Nanobody edits against UPF0102 protein F2851_02665

The target is UPF0102 protein F2851_02665 from Actinomycetota, or possibly one domain of it.

Target sequence: MSTRMKKPGPKQRTGAFGESKTAEFVTDRGDEILDRNWRIREGEIDLVSLSRDGIFHFIEVKTRSSLAFGHPFEAINADKAHRMQRLALAWLATHGCLGCEYAIDVVAVLIAAEGTHTLEYRGNIL

Starting nanobody, numbered sequentially: EVQLVESGGGLVQAGGSLRLSCAASGFTISIGLMDWYRQAPGKQRVVVASINLQGNILYSNSVKGRFTISRDNAKNTVYLQMNSLKPEDTAVYYCAAFGISYPGEISEYWGQGTQVTVSS

Every structure and binding effect described here is computed, and none has been measured.

1. Suppose Q54L/I106L is introduced into the starting binder, the first reference. What happens to binding? Result: It is predicted to weaken, so the reference stays. In the binder, CDR2 Gln54 hydrogen-bonds to the backbone of target Tyr102, while CDR3 Ile106 rests against target Glu42, Arg86 and Ala90. A leucine side chain cannot make that hydrogen bond, which may contribute, but the mutant cannot be placed reliably enough to read its contacts.

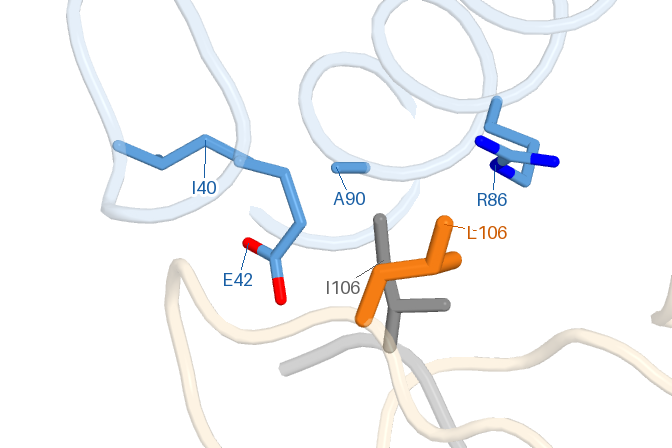
I106L is shown with target Ile40, Glu42, Arg86 and Ala90, the old side chain in gray, the new in orange and the target residues in blue. These views use one predicted model apiece and draw its polar contacts as dashes; some don't hold up in repeat predictions, and the text doesn't count them.

2. With L58I/G104L present, does the nanobody become a poorer binder? Result: Yes, a poorer one by prediction, and neither edit is kept. The binder's CDR2 Leu58 lies against target Ala78, Ala81 and Leu126, and its CDR3 Gly104 grazes target Ala90 and Thr94. Branching nearer the backbone at 58 or added bulk at 104 could disturb the fit, though the mutant's binding position is uncertain.

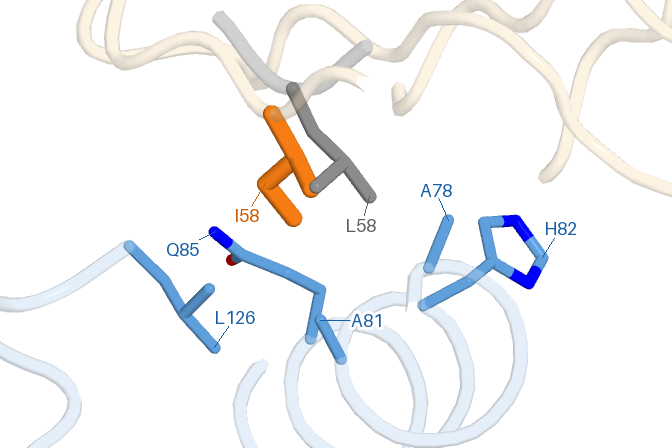
L58I is shown with target Ala78, Ala81, His82, Gln85 and Leu126.

3. Relative to the reference, is N52S/Y102I a tighter or a looser binder? Result: Far looser in the prediction, so the reference stands. Binder Asn52 in CDR2 touches target Gln85, whereas the binder's own Tyr102, in CDR3, has no lasting contact. Serine may be too short to stand in for asparagine, but with no dependable model of the complex, either edit could be responsible.

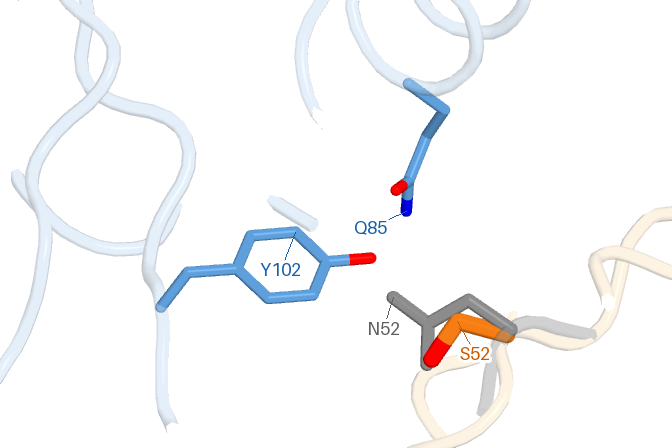
N52S is laid onto the earlier design's pose, beside target Gln85 and Tyr102.

4. Does I100L/I106L hurt the binder's grip on the target? Result: No, it is predicted to improve it, and this mutant becomes the reference. In CDR3, residue 100 moves from target Leu89 and Ala93 to Leu98 in a target loop. Residue 106 leaves target Glu42 and Arg86, keeps Ala90 and adds Ala93. Binder Leu33 and Phe98 both gain target Leu89, with Phe98 giving up His82, while framework Val47 trades target Ala78 and Asp79 for His82. Leucine and isoleucine are similarly hydrophobic, so shape is the likely reason the binder settles differently along the helix.

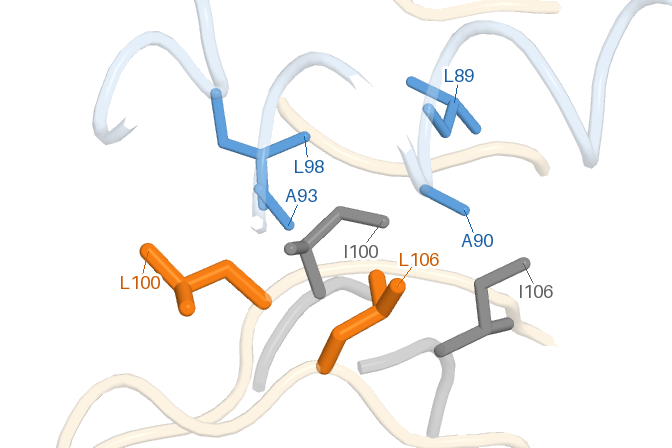
I100L/I106L is shown with target Leu89, Ala90, Ala93 and Leu98, the old binder laid onto the new pose.

5. If S107G/E108D is added, what happens to binding? Result: It is expected to improve, and both edits carry forward. CDR3 residue 107 has no stable target contact as serine or glycine, and residue 108 forms a salt bridge with target Arg86 as either acid. The contacts therefore do not explain the gain, though a shorter acid or a more flexible neighbor might position the bridge better.

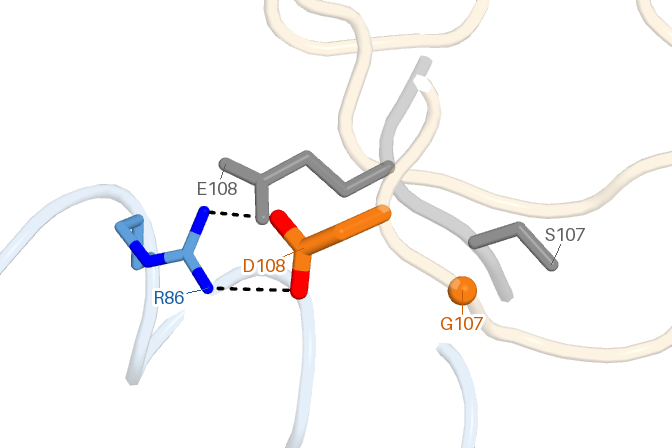
S107G/E108D is shown with target Arg86.

6. Suppose Q54N/L58I is present. Is the result a poorer binder? Result: Yes, predicted binding falls, and the reference is unchanged. Binder Asn54 keeps glutamine's hydrogen bond to the backbone of target Tyr102. Binder Ile58 retains target Ala81 but exchanges His82 for Ala78, Gln85 and Leu126, while binder Leu53 loses target Leu89. That lost hydrophobic contact may outweigh the new ones.

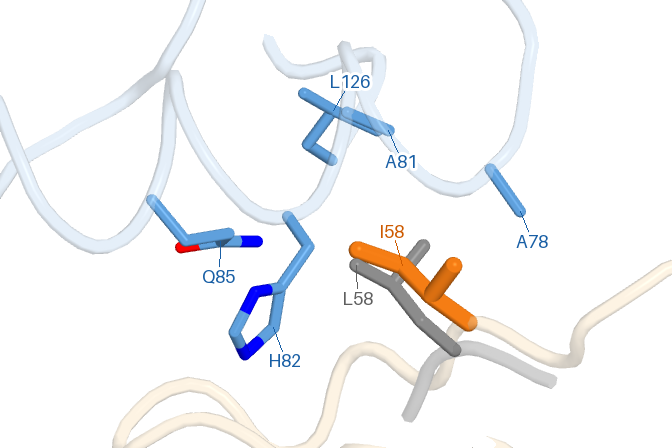
L58I appears among target Ala78, Ala81, His82, Gln85 and Leu126.

7. Does S50T/L100F bind more tightly or more loosely than the reference? Result: Much more loosely, as computed, and it is dropped. In CDR2, Thr50 presses against target His82, which serine only brushes. Binder Phe100 keeps target Leu98 but loses Ala93. Binder Asn52 also loses a hydrogen bond to target Tyr102, and binder Leu53 and Leu58 part from target Leu89 and His82, respectively. The extra bulk may nudge CDR2 out of place.

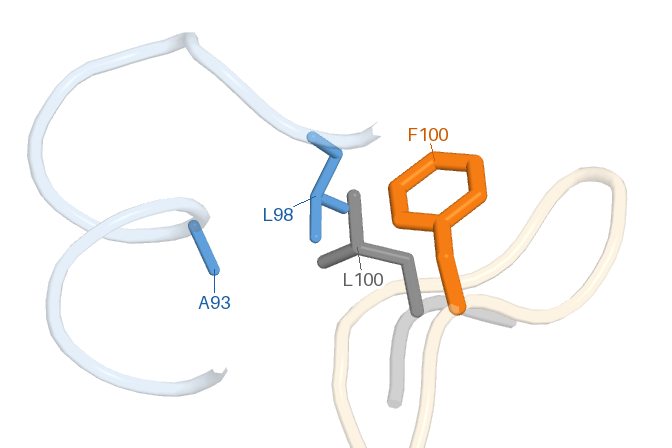
L100F is shown with target Ala93 and Leu98.

8. Does I29V/D108E loosen the binder's hold? Result: Yes, modelled binding weakens, so the reference stays. CDR1 residue 29 has no steady partner before or after, and binder Glu108 preserves the salt bridge to target Arg86, yet binder Leu53 slips off target Leu89. Together with mutant 5, this suggests a preference for the shorter aspartate, although neither mutant tests it alone.

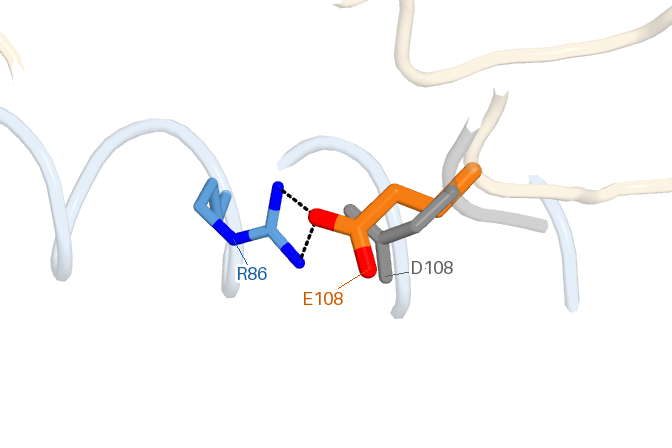
D108E is shown beside target Arg86.

9. Suppose the binder receives F98V/L100K. How does binding respond? Result: It is predicted to weaken sharply, and the edits are discarded. Binder Phe98 spans target Arg86 and Leu89, but the smaller valine reaches only Leu89. Binder Lys100 loses target Ala93 and brings a charge near nonpolar Leu98. Binder Asn52 also loses its hydrogen bonds to target Gln85 and Tyr102, suggesting that poorer CDR3 packing unsettles CDR2 too.

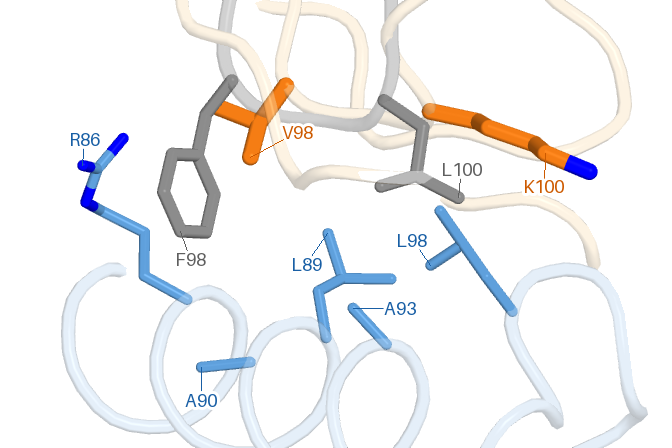
F98V/L100K is shown with target Arg86, Leu89, Ala90, Ala93 and Leu98.

10. With D35L/L100F in place, is the nanobody a poorer binder? Result: Yes, far poorer in the prediction, and the reference holds. In the reference, CDR1 Asp35 hydrogen-bonds to target His82, and Leu100 lies against target Ala93 and Leu98. The mutant has no trustworthy bound arrangement. Leucine cannot supply the bond to histidine, but Phe100 also features in the large loss of mutant 7, so both edits are suspects.

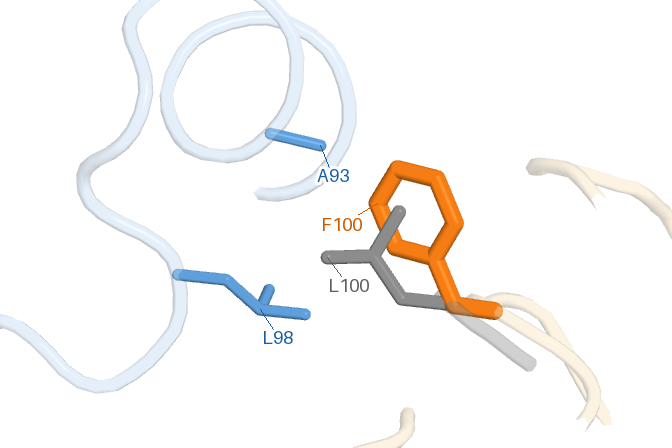
L100F appears next to target Ala93 and Leu98.

11. Is L33F/L53F tighter or looser than the reference? Result: Its computed binding is far looser, and it is set aside. Binder Leu33 in CDR1 and Leu53 in CDR2 converge on target Leu89, also touching target Gln85 and Tyr102, respectively. Aromatic rings may be too large for this shared space, although the mutant's placement is too uncertain to show a clash.

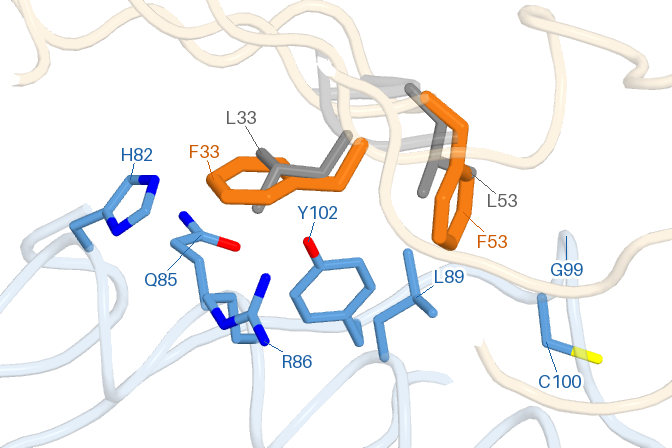
L33F/L53F is shown with target His82, Gln85, Arg86, Leu89 and Tyr102.

12. Does I31L/I57T harm the binder's grip? Result: No, the predicted grip improves, making this the reference. CDR1 Ile31 only brushes target Leu98, and leucine extends that light touch to Leu89 and Gly99. CDR2 residue 57 has no persistent contact in either form. Binder Leu33 gains target Arg86 and binder Leu53 gains target Leu98, while binder Asn52 loses its hydrogen bond to target Tyr102. The benefit may thus come indirectly, through better packing by neighbors.

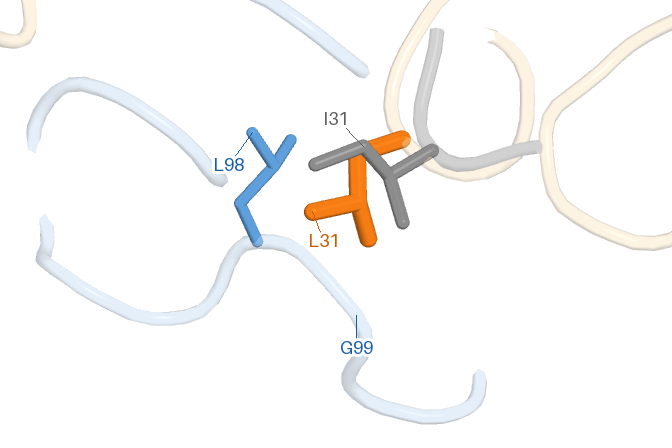
I31L is shown with target Leu98 and Gly99.

13. What happens to binding if F98L/L106N is introduced? Result: It is expected to drop steeply, so neither edit stays. Binder Phe98 covers target Arg86, Leu89 and Ala90, and binder Leu106 covers target Ala90 and Ala93. No reliable complex emerges for the mutant. Shrinking one side chain and making the other polar probably leaves this largely nonpolar helix face poorly matched.

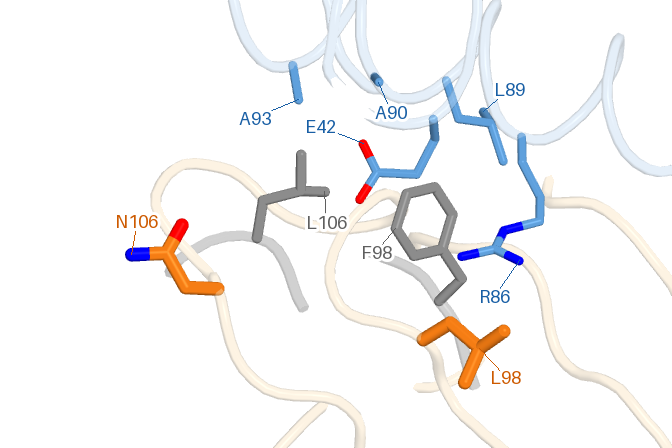
F98L/L106N is shown with target Glu42, Arg86, Leu89, Ala90 and Ala93.

14. Suppose the nanobody carries L33Q/D108R. Does it bind more poorly? Result: Yes, much more poorly by prediction, and the reference remains. Binder Leu33 nestles against target His82, Gln85 and Arg86, and binder Asp108 pairs with that same arginine. The mutant's contacts cannot be assigned with confidence. Arg108 would plausibly replace attraction with repulsion, while Gln33 puts a polar group at a packing position.

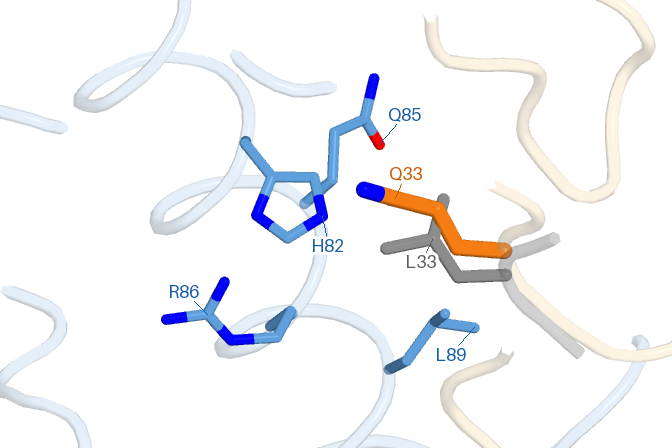
L33Q is shown with target His82, Gln85, Arg86 and Leu89.

15. Compared with the reference, is N52Y/L100W tighter or looser? Result: Looser, as modelled, and it is not kept. Binder Tyr52 leans on target His82 and Gln85 but lacks asparagine's hydrogen bond to Gln85. Binder Trp100 merely skims target Ala93 and Leu98, where leucine sits firmly. Binder Ser50 gains a hydrogen bond to target His82 and binder Leu58 reaches target Ala78, but binder Asn56 loses its packing against target Leu126. The larger rings seem to fit less well despite these gains.

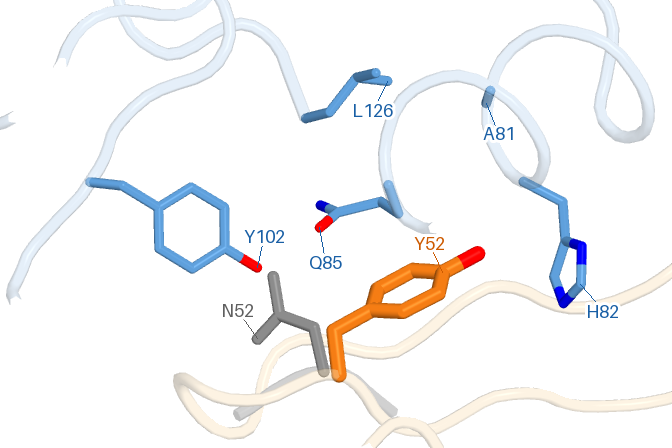
N52Y is shown with target Ala81, His82, Gln85, Tyr102 and Leu126.

16. Does L53M/Y102F weaken the binder's hold? Result: No, it is predicted to strengthen it, and the mutant becomes the reference. Binder Met53 touches target Leu89, Leu98 and Tyr102 just as leucine does, and binder residue 102 still has no regular partner. Binder Asn52 regains its hydrogen bond to target Tyr102. Flexible methionine may let CDR2 settle better, though its effect cannot be separated from that of Y102F.

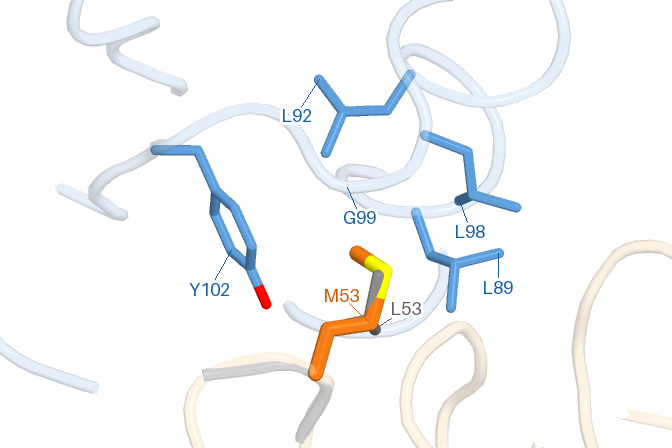
L53M is shown with target Leu89, Leu92, Leu98, Gly99 and Tyr102.

17. Suppose M53I/F98Q is introduced. What becomes of binding? Result: It is computed to weaken greatly, and the reference stays. Binder Ile53 keeps target Leu89 but loses Leu98 and Tyr102. Binder Gln98 retains phenylalanine's partners, target Arg86 and Leu89, and adds a hydrogen bond to the Arg86 backbone. Meanwhile, binder Asn52 loses its bond to target Gln85, and binder Leu100 leaves target Ala93. The new polar bond apparently cannot offset these losses.

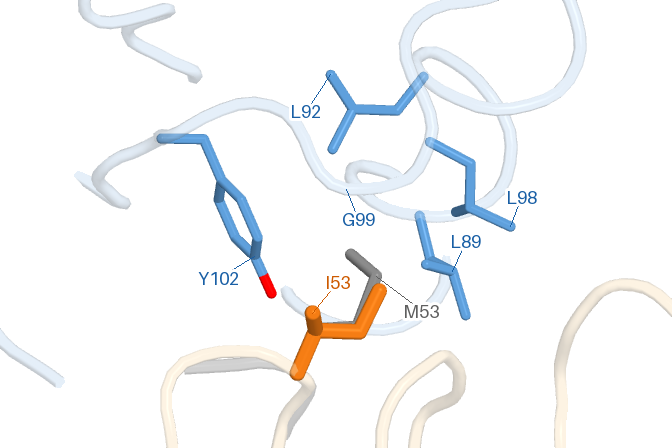
M53I is shown with target Leu89, Leu92, Leu98, Gly99 and Tyr102.

The best design overall is mutant 16, which carries I31L/L53M/I57T/I100L/Y102F/I106L/S107G/E108D and is predicted to bind far better than the starting nanobody.

Final sequence: EVQLVESGGGLVQAGGSLRLSCAASGFTISLGLMDWYRQAPGKQRVVVASINMQGNTLYSNSVKGRFTISRDNAKNTVYLQMNSLKPEDTAVYYCAAFGLSFPGELGDYWGQGTQVTVSS

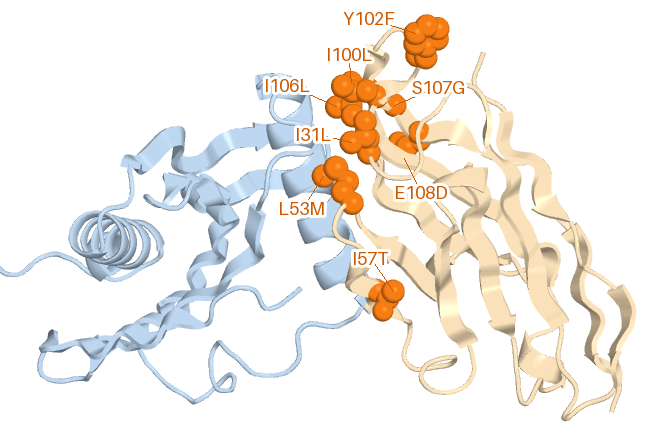
The final complex is shown with the target in pale blue, the binder in pale orange and the side chains that differ from the start as orange spheres.

What does this target want from a binder? The predictions favor well-fitted hydrophobic side chains over target Leu89, Ala90, Ala93 and Leu98. On the binder, that means leucines at 31, 100 and 106, methionine at 53 and phenylalanine at 98, with Leu33 against the neighboring stretch of target helix. They also favor polar partners around this patch: binder Asp108 for target Arg86, binder Asp35 and Ser50 for target His82, and binder Asn52 for target Gln85 and Tyr102. Binder Gln54 and Asn56 add hydrogen bonds to the target backbone at Tyr102 and Leu126.

The predictions disfavor binders with aromatic rings at 33, 52, 53 or 100, a smaller or polar residue at 98, isoleucine at 53 or 58, positive charge at 100 or 108, or leucine in place of the hydrogen-bonding residues at 35 and 54. Because the edits all come in pairs, each preference at a single position remains an inference.